Biochemist: How does an antibody grip a surface where aromatic rings, which favor burial, lie among charged groups, which favor water? Our target is an alphaproteobacterial regulatory protein, possibly one domain of it.

Target sequence: MRMLKAGAVALIAVLPFAAHAEPYLLMAEEHGCYWCEKWNEEIAPIYPKTVEGRTAPLRRYDLHSETPDVVFERRVQYTPTFILVEDGKELGRIEGYPGEDFFWGLLTVMFQRAGIPLEEAS

Starting heavy and light variable domains: VH: EVQLVQSGAEVKKPGSSVKVSCKASGGSFRHSFISWVRQAPGQGLEWMGAILPGYDLTNYAQKFQGRVTITADESTSTAYMELSSLRSEDTAVYYCARQDFNKPAFQYWGQGTLVTVSS VL: NFMLTQPHSVSESPGKTVTISCTRSSGGTSSLSVQWYQQRPGSAPTTVIYEGDKRASGVPDRFSGSIDSSSNSASLTISGLKTEDEADYYCQSPDSRTMIGVFGGGTKLTVL

Predicted complex (target, then binder):
Amino acid sequence: MRMLKAGAVALIAVLPFAAHAEPYLLMAEEHGCYWCEKWNEEIAPIYPKTVEGRTAPLRRYDLHSETPDVVFERRVQYTPTFILVEDGKELGRIEGYPGEDFFWGLLTVMFQRAGIPLEEAS
Amino acid sequence: EVQLVQSGAEVKKPGSSVKVSCKASGGSFRHSFISWVRQAPGQGLEWMGAILPGYDLTNYAQKFQGRVTITADESTSTAYMELSSLRSEDTAVYYCARQDFNKPAFQYWGQGTLVTVSS
Amino acid sequence: NFMLTQPHSVSESPGKTVTISCTRSSGGTSSLSVQWYQQRPGSAPTTVIYEGDKRASGVPDRFSGSIDSSSNSASLTISGLKTEDEADYYCQSPDSRTMIGVFGGGTKLTVL
């Protein structure tokens, strides 16, 4: 079949990208968390509109009732905790919400140390 | 277990600068804020600014922007606050204080450093 | 940006109860979180209450804190007053830029 030969070539060309999951920002949260509430009020509405949010879309889990499919470098104990995840592995974390100015600075450093660019590449 | 030990008292002339040190022991120096708070004689507490040592990120109170510089040396677990263009109203006790990310502000305080500015 | 207003001084007899208020100015629109510090003469401040109502390690349970969101205020309550409670008390609340933020003007507690 003519399409099978073209499909095999396309499969080889796609394998490097198909094996690499898009990074995301994982937020550990819990009920009654004051600083989780502050983050949700101050950052969450704008995060998906930023280059950071487009590069690593937000996902959430409840610290006490969920077990995400992620290999953490150490136990997640505090809320909020933000974990940069790629290919099911932790690349870095921010434990706590230190306010807007420090949060954006910490996030930028975390992306830089993980080698994840913050440009709108396609 | 966490301790903050500050440098000794200083007497300065107007127009000069002072640099106060704050050596931390115990806990993670890299992942906690070190703030500087001052108290003029008979007055209240006034926040000056903070540093996150492991990330070299600083934030300064607007009143002190341009006159204060806060730095940290991870190899010695020491933070520094330098205040320039000193005036008599800068006479105060200067405290360093530490806040962990998951704890309330200023869980641990240094003993204070008296800086006297006199002509 | 906001201000925290405390009474300048309060006094009460040993064994009685005192309440120190801390009111945030109208500039605050988010949830209120308040820390309370005790400072005895000649000493550095120490934390007594954090996050509105949680006692720091080693603080007796006769110290309690509360938040009243409807009046945009916090209170520190000390029951069973002892002469050792005589000190200056400061409230503090983080602003939206930082976790550290703003101090109240302080309240001198006298135990008569």

Structural biologist: Every structure and binding verdict here is computed, not measured. Numbering runs sequentially along each chain; residues marked heavy or light are the binder's, and the rest are the target's. Initially, the light chain covers Tyr34 and Trp35, while the heavy chain covers Phe102 and Leu106.

Biochemist: Say we put light p.Pro94Gly into CDR-L3. Gain, loss, or no real change?

Structural biologist: A predicted loss. The proline rests against Trp35, whereas the glycine variant cannot be placed with confidence. Removing the ring may cost both packing and loop rigidity.

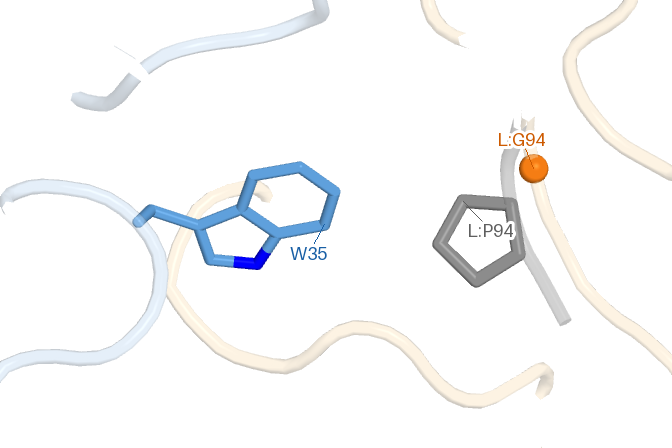
Light p.Pro94Gly beside Trp35, with the old side chain gray, the new orange and target residues blue. Dashes in these pictures mark polar contacts in a single prediction; some don't hold up in repeat predictions, and the text doesn't count them.

Biochemist: Does light p.Ser33Trp with light p.Ser96Lys improve binding?

Structural biologist: No, predicted binding is neither better nor worse. In CDR-L1, tryptophan meets Tyr34 as serine does. In CDR-L3, lysine turns glancing contacts into packing against Glu42 and a backbone hydrogen bond with Glu100, but light Ser31 loses its bond to Tyr34. Neither swap is kept.

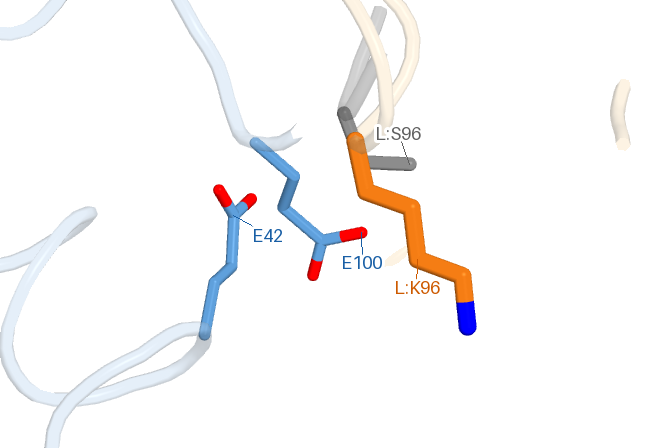
Light p.Ser96Lys with Glu42 and Glu100.

Biochemist: Briefly, how does light p.Gly101Gln change binding?

Structural biologist: It leaves modelled binding about as is. This CDR-L3 glycine has no stable partner, and glutamine only grazes Phe102, with the binder sitting differently. Glycine stays.

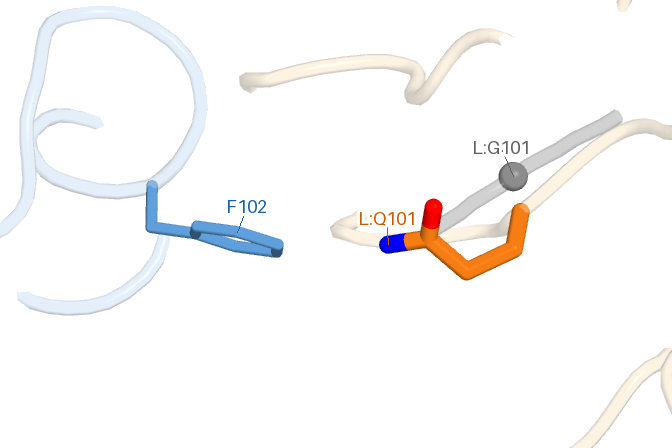
Light p.Gly101Gln near Phe102, with the old binder superimposed on the new pose.

Biochemist: Suppose we make heavy p.Pro104Gln in CDR-H3. Gain, loss, or neither?

Structural biologist: A predicted gain, making this the best design so far. Proline makes no lasting contact, while glutamine lies against Tyr34 and Trp35. Covering those rings plausibly outweighs the contacts lost, including that of heavy Asn102 with Tyr78.

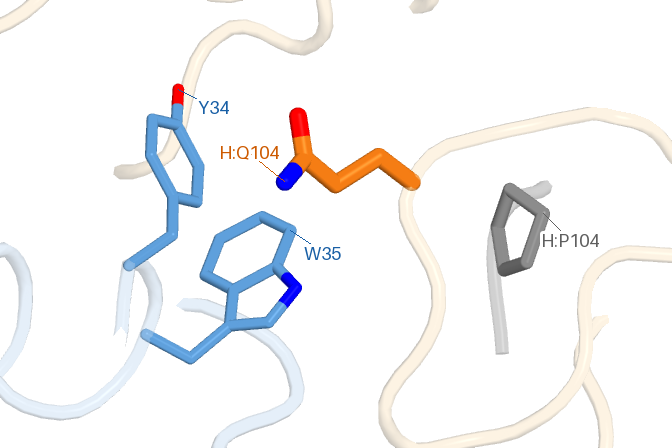
Heavy p.Pro104Gln with Tyr34 and Trp35.

Biochemist: Is adding heavy p.Gln99Arg and heavy p.Phe101Ile an improvement?

Structural biologist: Yes, a computed improvement, and both CDR-H3 swaps carry forward. Arginine packs against Trp35, which glutamine only brushes. Isoleucine sits on Tyr78 and Gly96, whereas phenylalanine meets Pro98 and Leu106. Heavy His31 also gains a hydrogen bond to Glu95, and a likely repulsion between heavy Arg30 and Arg113 disappears. Neither swap can take the credit alone.

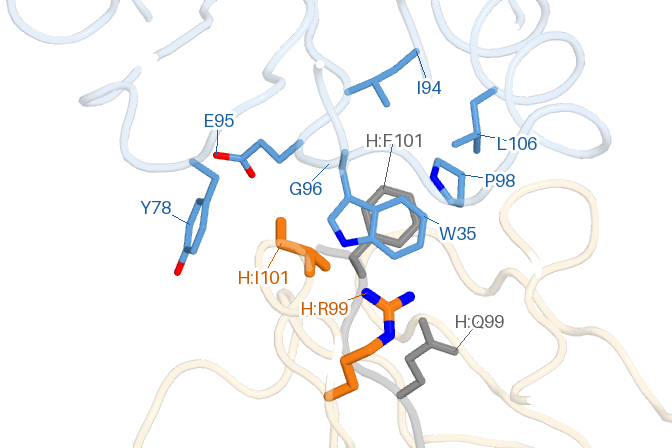
Heavy p.Gln99Arg and p.Phe101Ile amid Trp35, Tyr78, Gly96, Pro98 and Leu106.

Biochemist: What does light p.Ser30Phe do to binding?

Structural biologist: It sharply erodes predicted binding, so serine stays. This CDR-L1 serine hydrogen-bonds to Lys38; phenylalanine finds no steady partner, and the binder shifts. A nonpolar ring probably suits this charged patch poorly.

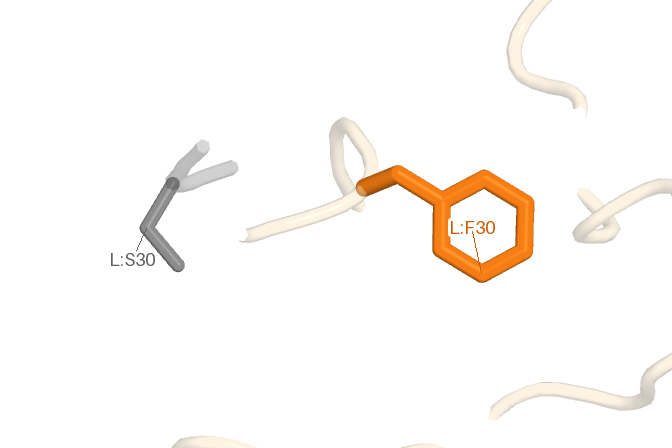
Light p.Ser30Phe, with the old binder superimposed on the new pose.

Biochemist: Take heavy p.Asn102Leu with heavy p.Gln107Leu. Gain, loss, or little change?

Structural biologist: A large predicted loss, and both are dropped. In CDR-H3, heavy position 102 still touches Tyr78, and heavy 107 still lacks a stable contact. Heavy Tyr55 leaves Ile94 and light Pro94 leaves Tyr34, but other packing appears, so the contacts don't readily explain the drop.

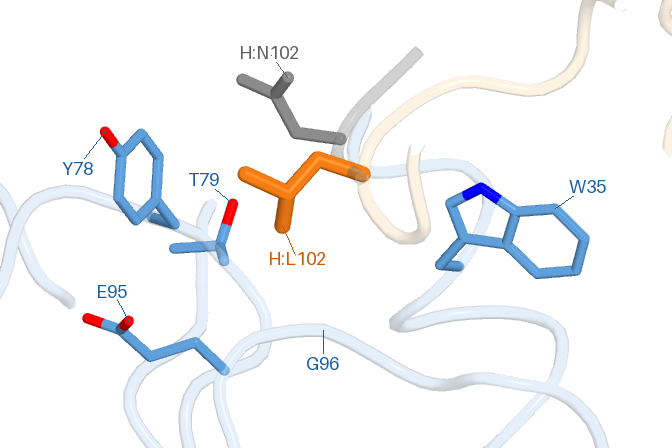
Heavy p.Asn102Leu with Trp35, Tyr78, Thr79, Glu95 and Gly96.

Biochemist: Does heavy p.Ile101Lys improve on the best design so far?

Structural biologist: No, it is a severe computed regression. Isoleucine's fit against Tyr78 and Gly96 gives way to a complex with no reliable arrangement. Burying a charge there is presumably costly, and isoleucine remains.

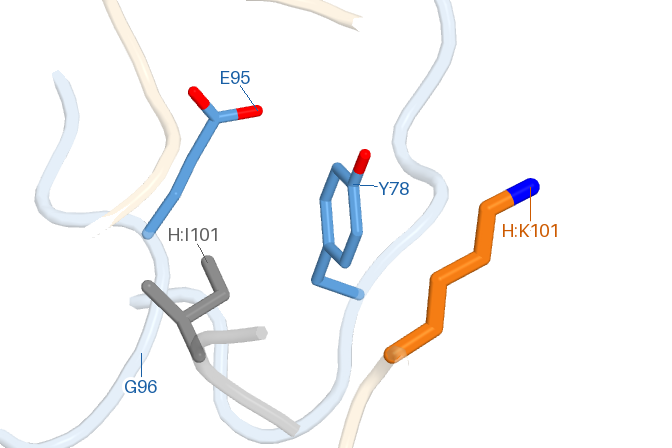
Heavy p.Ile101Lys, overlaid on the earlier pose, with Tyr78, Glu95 and Gly96.

Biochemist: How does light p.Ser30Arg affect binding?

Structural biologist: Expected binding stays about level. Arginine trades serine's hydrogen bond to Lys38 for salt bridges with Glu42 and Glu100, apparently an even exchange. It isn't adopted.

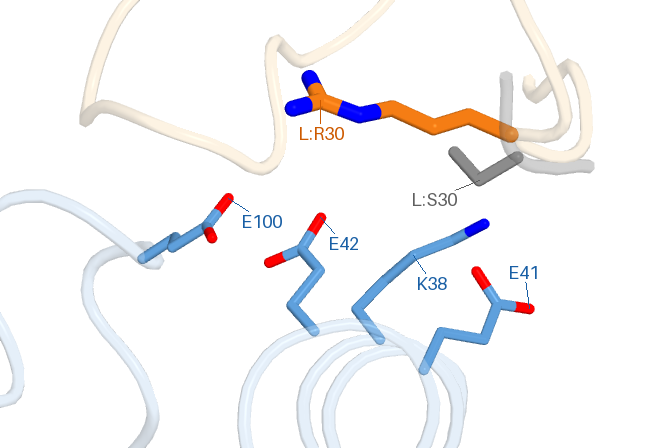
Light p.Ser30Arg with Lys38, Glu41, Glu42 and Glu100.

Biochemist: Say we combine heavy p.Gln104Tyr and light p.Ser31Asn. Gain, loss, or neither?

Structural biologist: A large predicted loss, so neither is kept. Beforehand, the glutamine rests on Tyr34, and the CDR-L1 serine hydrogen-bonds to Glu37 and Lys38. Afterwards there is no trustworthy placement, and this round cannot separate the two swaps.

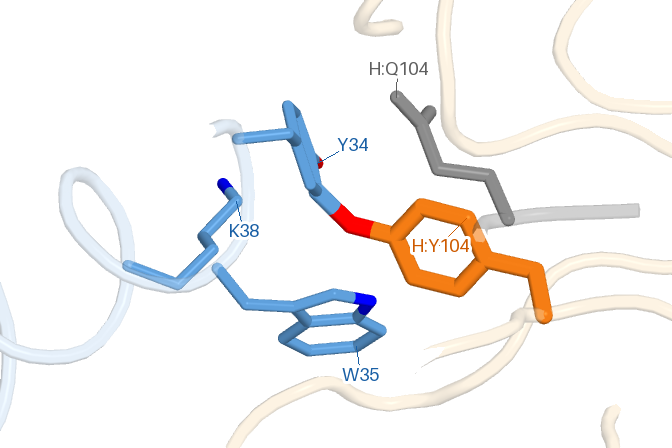
Heavy p.Gln104Tyr with Tyr34, Trp35 and Lys38.

Biochemist: Is light p.Ser30Gln an improvement?

Structural biologist: No, a steep modelled regression, and it is discarded. Glutamine loses serine's hydrogen bond and merely skims Lys38, Glu41 and Glu42. Taken with phenylalanine and arginine, this suggests that polarity is insufficient without an actual hydrogen bond or salt bridge.

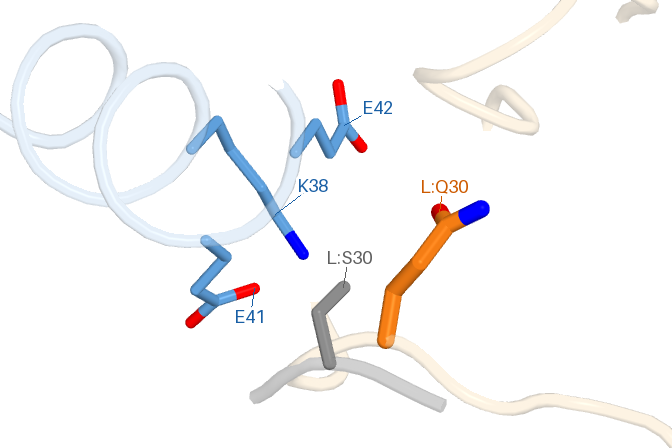
Light p.Ser30Gln with Lys38, Glu41 and Glu42.

Biochemist: How does heavy p.Gln104Tyr alone change binding?

Structural biologist: It greatly weakens predicted binding, so glutamine stays. Tyrosine keeps the Tyr34 contact, adds Trp35 and hydrogen-bonds to the backbone of Gly32 and Tyr34, while heavy Tyr55 loses Ile94. The local contacts don't explain the result; perhaps the bulkier ring disturbs the fit elsewhere.

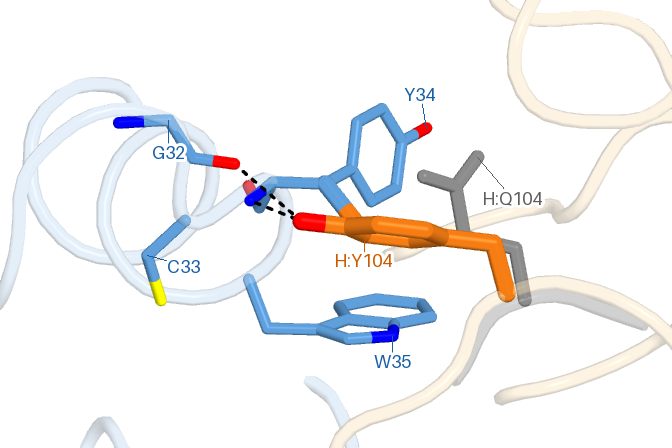
Heavy p.Gln104Tyr with Gly32, Cys33, Tyr34 and Trp35.

Biochemist: Consider heavy p.His31Arg with light p.Met99Val. Gain, loss, or no real change?

Structural biologist: A computed loss, and both are set aside. In CDR-H1, arginine keeps histidine's packing and replaces its Glu95 hydrogen bond with a salt bridge. In CDR-L3, valine touches Phe102 as methionine does. The cost may lie elsewhere, since heavy Tyr55 loses Ile94 and light Arg97 loses its salt bridge with Glu100.

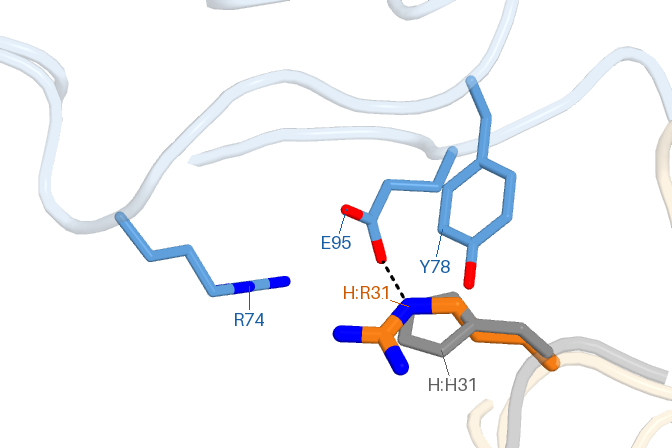
Heavy p.His31Arg with Arg74, Tyr78 and Glu95.

Biochemist: Does heavy p.Gly54Leu improve binding?

Structural biologist: Yes, a predicted improvement, and it is kept. This CDR-H2 glycine has no persistent contact, leucine only brushes Glu95, and light Arg97 again loses its Glu100 bridge. The contacts leave this gain unexplained.

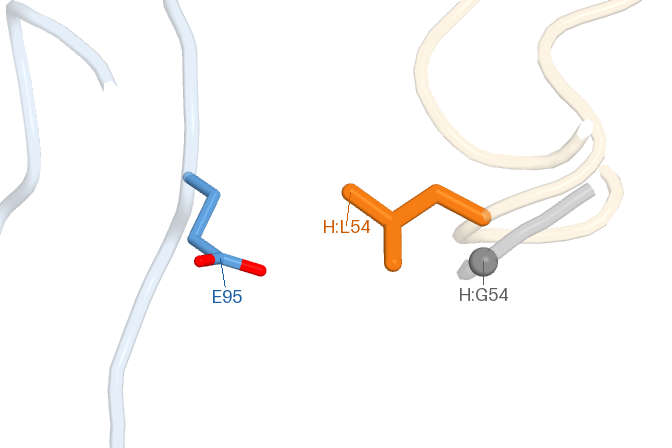
Heavy p.Gly54Leu with Glu95.

Biochemist: Which design ranks highest overall?

Structural biologist: The one carrying heavy p.Gly54Leu, p.Gln99Arg, p.Phe101Ile and p.Pro104Gln. It is predicted to bind far better than the start, with a confidently modelled interface.

Final sequence: VH: EVQLVQSGAEVKKPGSSVKVSCKASGGSFRHSFISWVRQAPGQGLEWMGAILPLYDLTNYAQKFQGRVTITADESTSTAYMELSSLRSEDTAVYYCARRDINKQAFQYWGQGTLVTVSS VL: NFMLTQPHSVSESPGKTVTISCTRSSGGTSSLSVQWYQQRPGSAPTTVIYEGDKRASGVPDRFSGSIDSSSNSASLTISGLKTEDEADYYCQSPDSRTMIGVFGGGTKLTVL

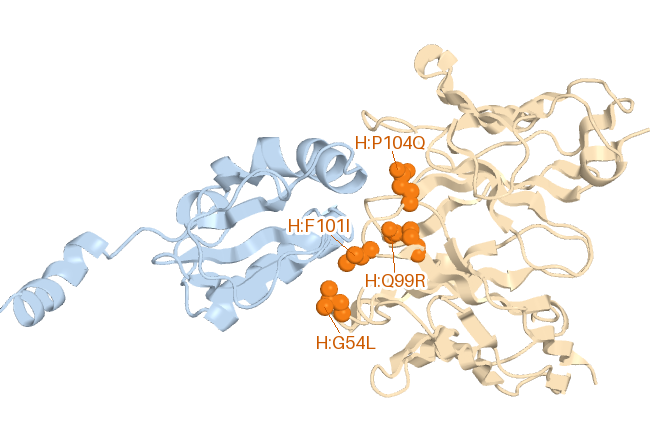
The whole final complex, with the target pale blue, the binder pale orange and side chains that differ from the start as orange spheres.

Biochemist: So what does this target want from a binder?

Structural biologist: The predictions favor covering its aromatic rings. Heavy Gln104, heavy Arg99 and light Pro94 cover the Tyr34 and Trp35 pair with long polar side chains and a rigid ring. Nonpolar heavy Ile101 joins heavy His31 on Tyr78. Hydrophobic heavy Leu57 and light Met99 cover Pro98 and Phe102, while heavy Tyr55 lies on Ile94 and Leu106. Leucine is preferred to glycine at heavy 54, for unclear reasons.

They also favor polar partners for the charged residues: heavy His31 for Glu95, light Ser96 for Glu42 and light Arg97 for Asp101, with serine or arginine at light 30.

They disfavor glycine at light 94, lysine at heavy 101, tyrosine at heavy 104, and phenylalanine or glutamine at light 30. Leucines at heavy 102 and 107 are disfavored as a pair, as is heavy Arg31 with light Val99.